# Tuning a minibinder against a Legionella acetyltransferase

The target is an acetyltransferase from Legionella. Its binding site centers on an exposed β-strand edge, flanked by helices, loops and the face of a sheet.

Target sequence: MTKDLIAYEARHGIDVNYQRFSVVISNENEQILGVINAYTAFAEIYVDDIWVDSAYRGKGYGRQLLSALENHFKGQGFNNINLVTSAFQAPEFYKKCGFTAEFTRINKKNPKLSKTFFVKFFNEDSEMKGILKSAFT

Starting binder, 75 residues: MSDDDELFKAIILPGGDGREKYRAQLEGKSLDQLRRLRRIADRALEVMKDRTPDQDENYREARAIIEEVIEKKEQ

Predicted starting complex, target first:
Amino acid sequence: MTKDLIAYEARHGIDVNYQRFSVVISNENEQILGVINAYTAFAEIYVDDIWVDSAYRGKGYGRQLLSALENHFKGQGFNNINLVTSAFQAPEFYKKCGFTAEFTRINKKNPKLSKTFFVKFFNEDSEMKGILKSAFT
Amino acid sequence: MSDDDELFKAIILPGGDGREKYRAQLEGKSLDQLRRLRRIADRALEVMKDRTPDQDENYREARAIIEEVIEKKEQ
């Protein structure tokens, strides 16, 4: 984010609220099972990538990463979590995690480069019920 | 052999305006929690090979803040 862009947005009363962060899951032996890299901007959270160690894929850790991210930020005034997938990442995984596919930008020359844009909006009512199912540490 | 499925989840929030918020969150943790988080941050740096410069800076800055809070609590 350049200083000129930040200054421009401040003159309009807009706080970019830019913060880069990561979510990391490890086991008791401190092996890294998976990572989300993401950032905030305005009232939105943008997921850059989700990585799960190949030896631990298919065991629900991607869902746990997304759940941990969601639980951390709920109740803080954010509107949504969004991400873009490319290539072969299955849309059903994100749908099972509560994301909605908003559109797909087709690359006619190479369909593997098509991108699907997903969003999940925070559910304000679920914050009160989420106390019963909070992530642990 | 026992099942080691216990999970440790960490949010690493460095940089920009988030730095002071992250420090405040860390101040509320015990030394044992902070030392574990420090090890986790170091291991995350080791296993991610295709990090962008922004991601790399994110981990290193978070690591520095964790270290500062640990040192303060050890005094």
């Amino acid at each position: 984010m350049t200083k000129d862009l930040i200054a421009y947005e401040a003159r309009h009363g807009i706080d970019v609220n830019y913060q880069r962060f990561s979510v990391v899951i490890s086991n008791e032996n401190e092996q890294i099972l998976g990572v989300i890299n993401a950032y905030t901007a305005f009232a939105e959270i943008y997921v850059d990538d989700i990585w799960v160690d190949s030896a631990y894929r298919g065991k629900g850790y991607g869902r746990q990463l997304l759940s941990a991210l969601e639980n951390h930020f709920k109740g803080q005034g954010f509107n949504n979590i969004n991400l873009v997938t490319s290539a072969f990442q299955a849309p059903e995984f994100y749908k099972k995690c509560g994301f909605t596919a908003e559109f797909t930008r087709i690359n006619k020359k190479n369909p593997k480069l098509s991108k699907t844009f997903f969003v999940k909006f925070f559910n304000e009512d679920s914050e009160m019920k989420g106390i019963l199912k909070s992530a642990f540490t | 052999m026992s099942d080691d499925d216990e999970l440790f989840k960490a949010i690493i929030l460095p940089g920009g305006d988030g730095r002071e918020k992250y420090r405040a969150q860390l101040e509320g943790k015990s030394l044992d929690q902070l030392r574990r988080l420090r090890r986790i941050a170091d291991r995350a740096l080791e296993v991610m090979k295709d990090r962008t410069p922004d991601q790399d800076e994110n981990y290193r800055e978070a690591r520095a803040i964790i270290e500062e809070v640990i040192e303060k609590k050890e005094q």

The starting binder paired its own strand with target S22, V24 and S26 through backbone hydrogen bonds, while two helices lay across the neighboring surface. Every structure and binding outcome here was predicted by computer, not measured. Each candidate was made from the best design so far, called the baseline.

## 1. M48L

Binder loop residue M48 rested against target V35. The substitution seemed neutral for predicted binding, and the baseline stayed. Leucine also reached target W51, but binder V47 lost target I32, possibly offsetting the gain.

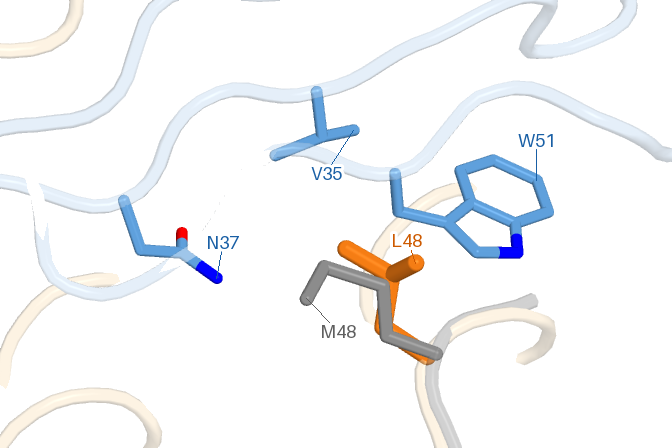
M48L beside target V35, N37 and W51, with the old side chain gray, the new one orange and target residues blue. Only one of the repeated predictions is pictured each time, with dashes for its possible hydrogen bonds; some don't hold up in repeat predictions, and the text doesn't count them.

## 2. D17L and A44Y

Binder loop residue D17 had no steady partner, and A44 in helix 2 grazed target V24 and I32. The modelled interaction was weaker than the baseline's. Tyrosine hydrogen-bonded to target S22 and N37, but binder I40, V47 and Q55 lost contacts, suggesting that the ring crowded the interface.

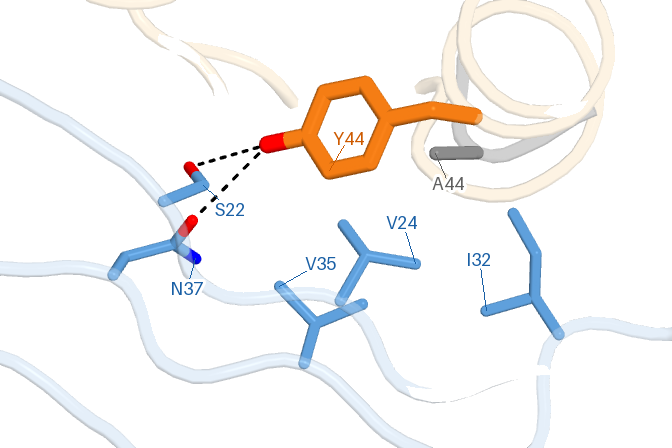
A44Y among target S22, V24, I32, V35 and N37.

## 3. A10I, P14A and Q25E

Binder strand residue A10 paired with target V24, loop residue P14 brushed target R20 and F21, and Q25 in helix 1 had no steady contact. Predicted association improved, making this the baseline. Isoleucine added side-chain packing against target V24. Its β-branched shape suits strands and may have helped, though no substitution was isolated.

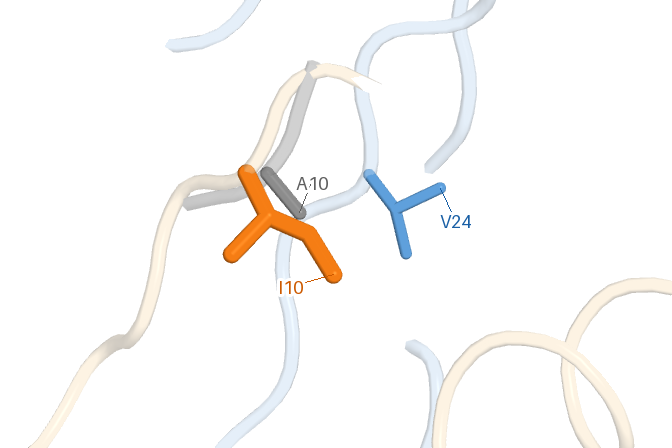
A10I next to target V24.

## 4. I10V, D54M and Q55L

Binder I10 lay against target V24. In helix 3, D54 touched target R20, while Q55 touched target N37 and hydrogen-bonded to D49. This mutant was expected to bind about as well as the baseline, which stayed. Valine preserved strand pairing, and new packing by binder I12, A14 and I40 may have balanced the contacts lost at the substituted positions.

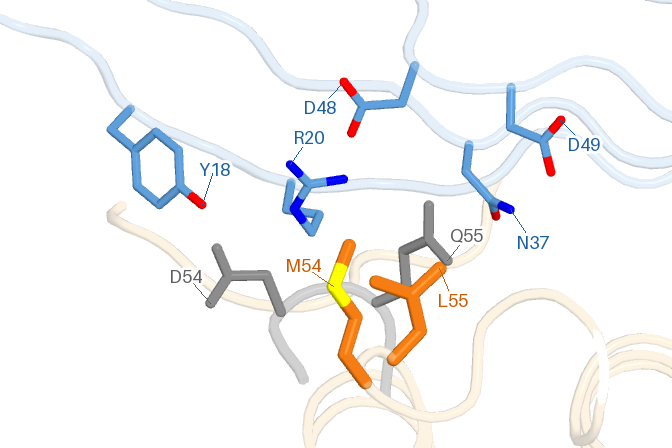
Q55L and D54M near target R20, N37, D48 and D49.

## 5. R43A and N58R

On the binder's helices, R43 formed a salt bridge with target E30 and touched I32, while N58 met target R20 and F21. Computed affinity fell. Alanine lost the bridge, and the new arginine, despite gaining hydrogen bonds, put positive charge near target R20. Either change could have been responsible.

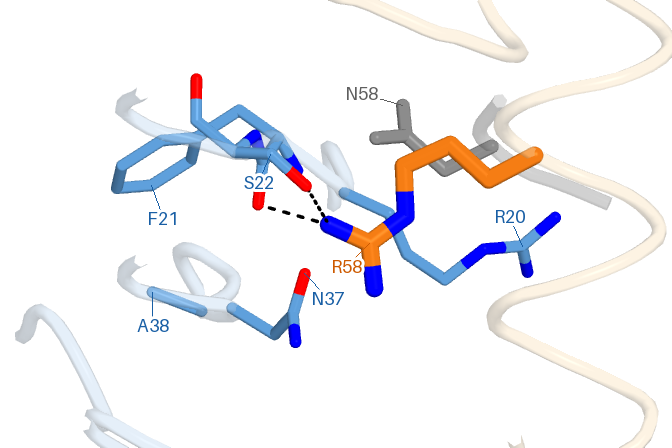
N58R with target R20, F21 and S22.

## 6. R36L and Q55E

Binder R36 in helix 2 formed a salt bridge with target E30, and binder Q55 hydrogen-bonded to target D49. In the predictions, this candidate fell far short of the baseline. Both bonds vanished, and glutamate sat near target D48 and D49. Repulsion from that acidic pair probably compounded the lost attraction.

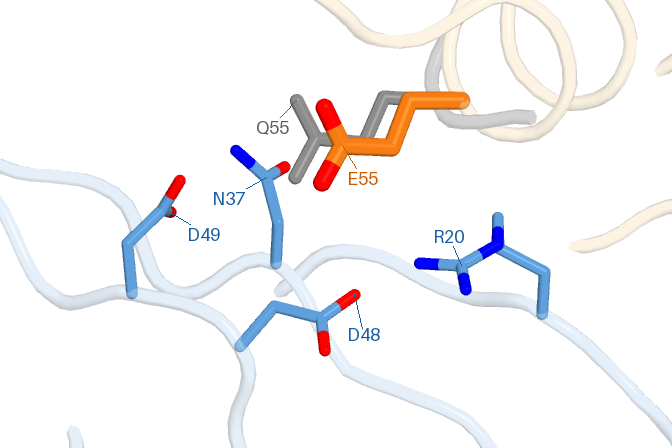
Q55E with target R20, N37, D48 and D49.

## 7. L13M

Just past the binder's strand, L13 contacted target Q19 and F21. The substitution helped predicted binding and entered the baseline. Methionine kept both partners and reached target F73, while binder G15 and D17 gained backbone bonds to target R20 and Y18. The longer, flexible side chain may have helped the loop settle.

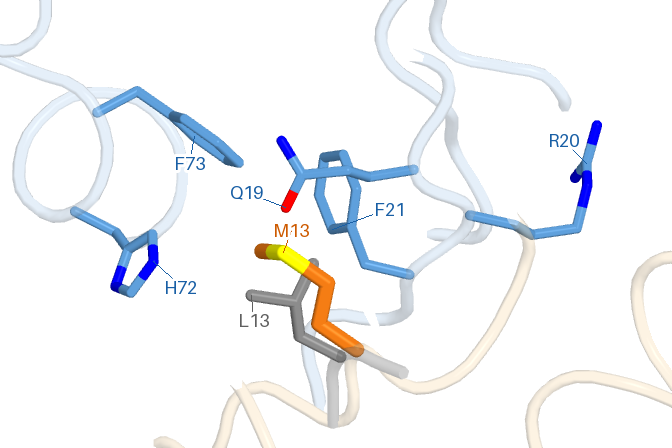
L13M among target Q19, F21, H72 and F73.

## 8. E6D and D54E

Binder loop residue E6 made a backbone bond with target E28, and binder D54 touched target R20. The modelled interaction roughly matched the baseline's, so neither substitution was kept. Both contacts survived, as seems reasonable for swaps that preserve charge, although aspartate sat near the negative charge of target E28.

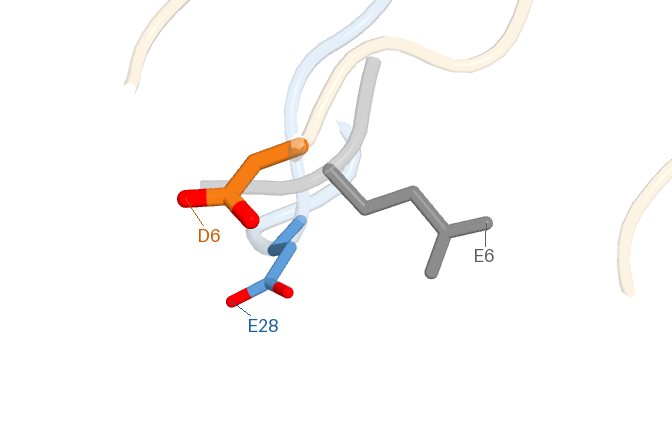
E6D beside target E28.

## 9. I10M

Binder I10 was paired with the backbone of target V24. With methionine, predicted association deteriorated. The pairing remained, but binder A44 lost target V24 and binder E6 lost its bond to target E28. An unbranched side chain may have supported the strand less well.

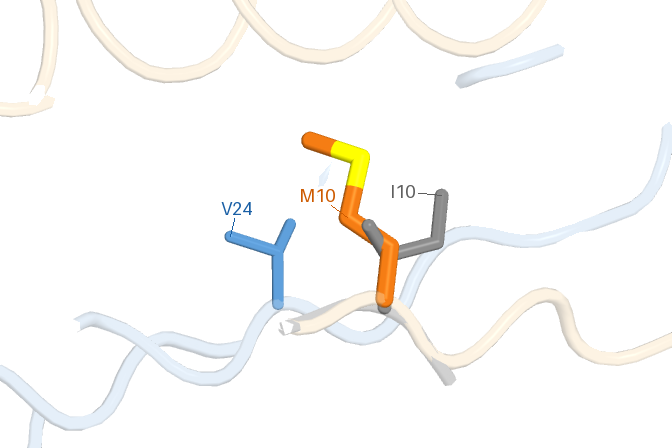
I10M beside target V24.

## 10. E6L, M13R and Y59W

Binder E6 bonded to target E28, M13 nestled against target Q19, F21 and F73, and Y59 in helix 3 touched target S22. The mutant was predicted to bind far less avidly. Tryptophan gained contact with target V24, but leucine lost the backbone bond, and arginine traded its packing for a hydrogen bond to target H72. A charge plausibly suited that aromatic patch poorly.

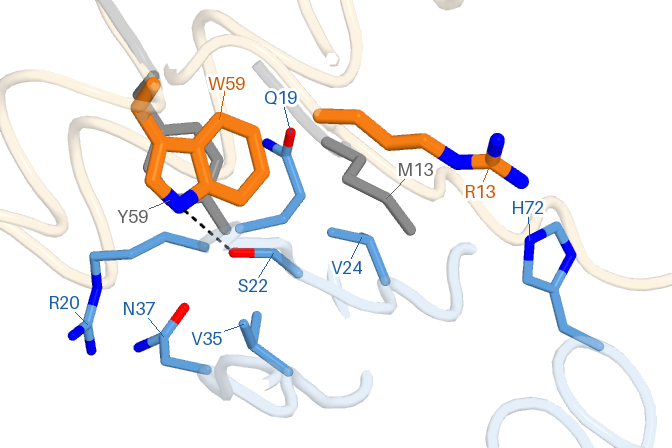
M13R and Y59W with target Q19, S22, V24 and H72.

## 11. I10A, G15P and D17P

These binder positions made backbone bonds with target V24, R20 and Y18, respectively. The candidate showed a loss in computed affinity. Alanine stayed paired, but both prolines lost their bonds. Proline lacks an amide hydrogen and restricts loop shape, a likely cost alongside the loss of branching at position 10.

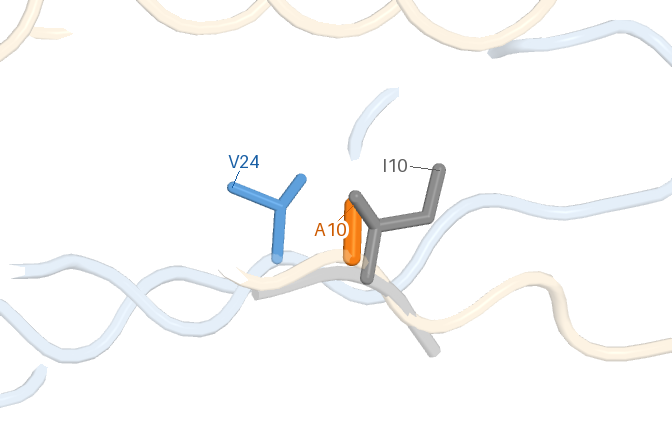
I10A beside target V24.

## 12. R43G and D54T

Binder R43 engaged target E30 and I32, and binder D54 touched target R20. The pair underperformed the baseline in the model. Threonine kept its contact, whereas glycine only skimmed target I32, and the backbone bond to target S26 moved from binder F8 to L7. Glycine may have loosened helix 2.

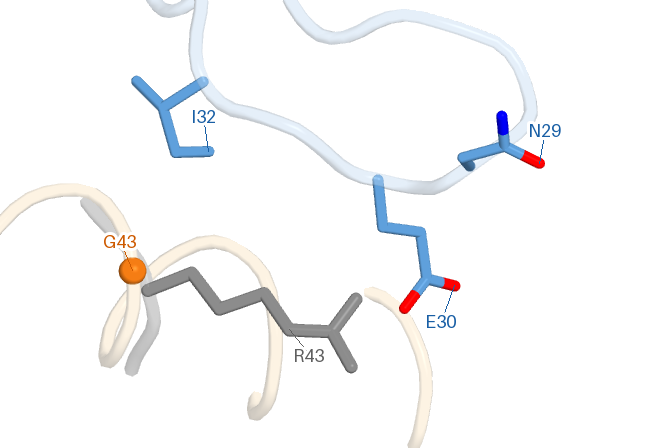
R43G near target N29, E30 and I32.

## 13. L7M and G16H

In the binder's loops, L7 lay against target I25, N27 and Y61, while G16 grazed target Y18 and R20. The substitutions hurt predicted binding. Methionine kept target I25 but exchanged the others for A68, and histidine found no steady partner. Backbone bonds lost on both sides of the strand may explain the decline.

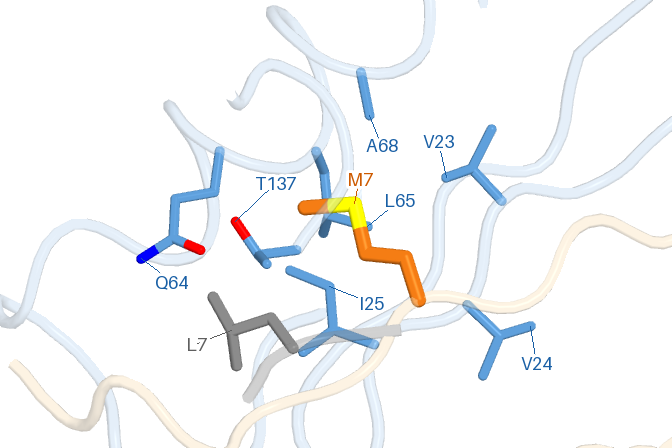
L7M near target I25, Q64 and A68, with the old binder overlaid on the new pose.

## 14. D3E, M13L and G16A

Binder loop residues D3 and G16 had little or no contact, while M13 met target Q19, F21 and F73. The modelled interaction was weaker than the baseline's. Leucine shifted to target Y18 and R20, and binder G15 and D17 lost their backbone bonds. Either M13L or G16A could have reshaped the loop.

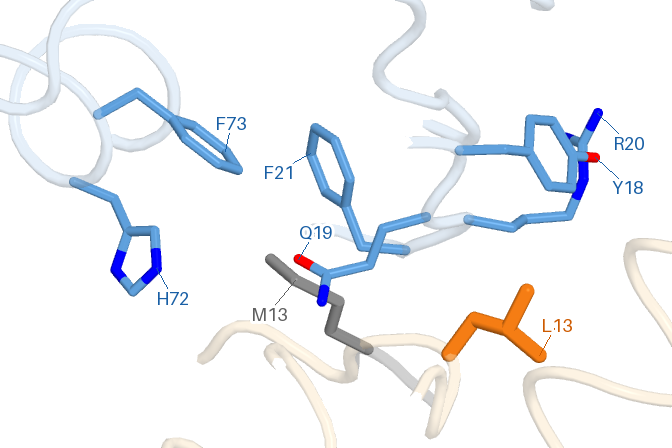
M13L among target Y18, Q19, R20, F21 and F73.

## 15. F8E and A44V

Binder strand residue F8 paired with target S26 and touched N27 and E28, while binder A44 sat against target V24 and I32. Predicted association improved, giving a new baseline. Glutamate kept only the backbone pairing, and valine kept both partners. Binder M48, N58 and Y59 gained contacts with target W51, S22 and N37, although binder R43 lost its salt bridge. Valine may have filled the hydrophobic space better, but its effect was not isolated.

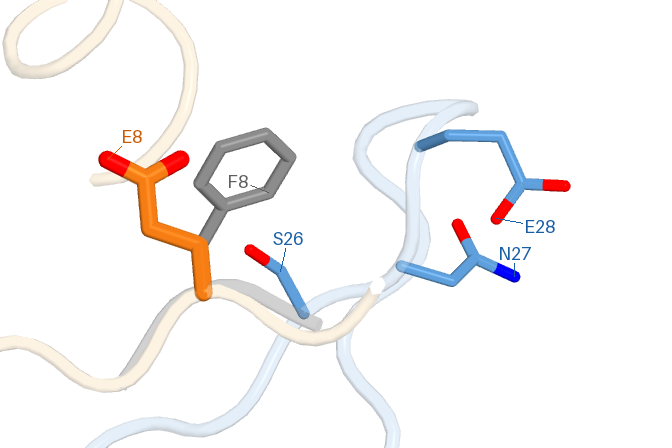
F8E beside target S26, N27 and E28.

## 16. M13L

Binder M13 still contacted target Q19, F21 and F73. The mutant was expected to bind much like the baseline, so methionine stayed. Leucine instead made a backbone bond to target S22 and touched V24. This different arrangement may have compensated, suggesting that methionine's advantage depended on context.

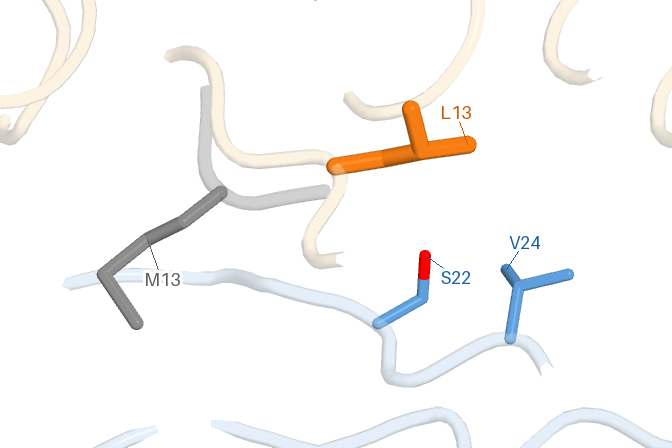
M13L near target S22 and V24, with the old binder overlaid on the new pose.

## 17. E6D and M13L

Binder E6 sat near the like-charged target E28, and binder M13 occupied the aromatic patch. Computed affinity dropped. Aspartate had no steady contact, and leucine only brushed target R20 and F21. The lost packing probably mattered more than the return of binder R43's salt bridge.

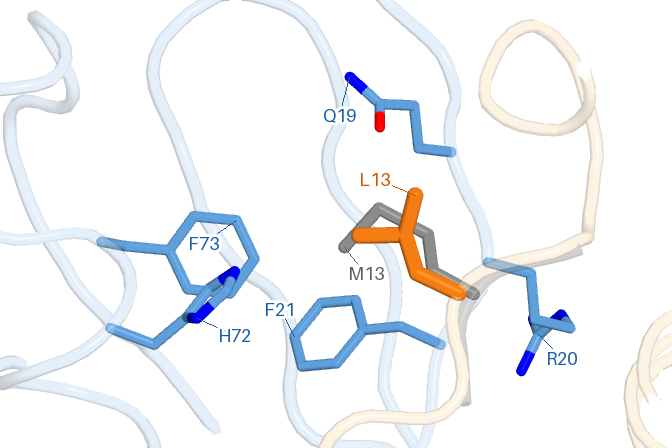
M13L with target Q19, R20, F21 and F73.

## 18. M13N and I40S

Binder M13 lay against target Q19, F21 and F73, and I40 in helix 2 against target E30 and I32. The candidate was predicted to underperform the baseline by a wide margin. Both replacements made only glancing contact, and binder R36 lost its salt bridge. The smaller, polar side chains probably left hydrophobic surfaces poorly covered.

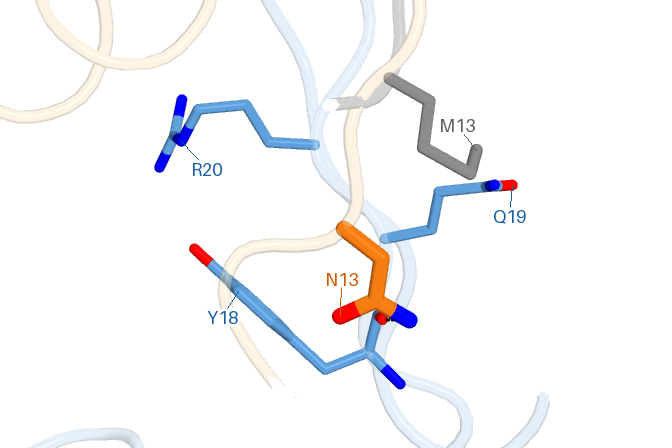
M13N near target Y18, Q19 and R20, with the old binder overlaid on the new pose.

## What this target wants from a binder

Candidate 15 was the best design, with predicted binding far better than the start's. It carried F8E, A10I, L13M, P14A, Q25E and A44V.

Final sequence: MSDDDELEKIIIMAGGDGREKYRAELEGKSLDQLRRLRRIADRVLEVMKDRTPDQDENYREARAIIEEVIEKKEQ

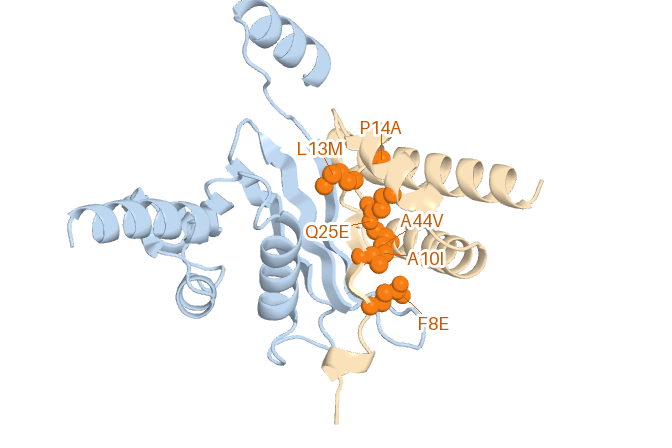
The final complex, with the target pale blue, the binder pale orange and side chains that differ from the start as orange spheres.

The predictions favored a binder strand pairing positions 8, 10 and 12 with target S26, V24 and S22, with a β-branched residue at 10. On either side, they favored leucine at 7 against target I25 and Y61, and methionine at 13 against target F21 and F73, though leucine matched it in one setting.

On the binder's helices, the favored design placed medium-sized hydrophobic residues at 40 and 44 over target I32 and V24, arginines at 36 and 39 beside target E30, and neutral hydrogen-bonding groups at 55, 58 and 59.

The predictions argued against negative charge facing target D48 and D49, and, on the binder, against polar residues at 13 or 40, a bulky ring at 44, very small residues at 43, and prolines at 15 and 17. These warnings came from combined substitutions, so each individual cause remains an inference.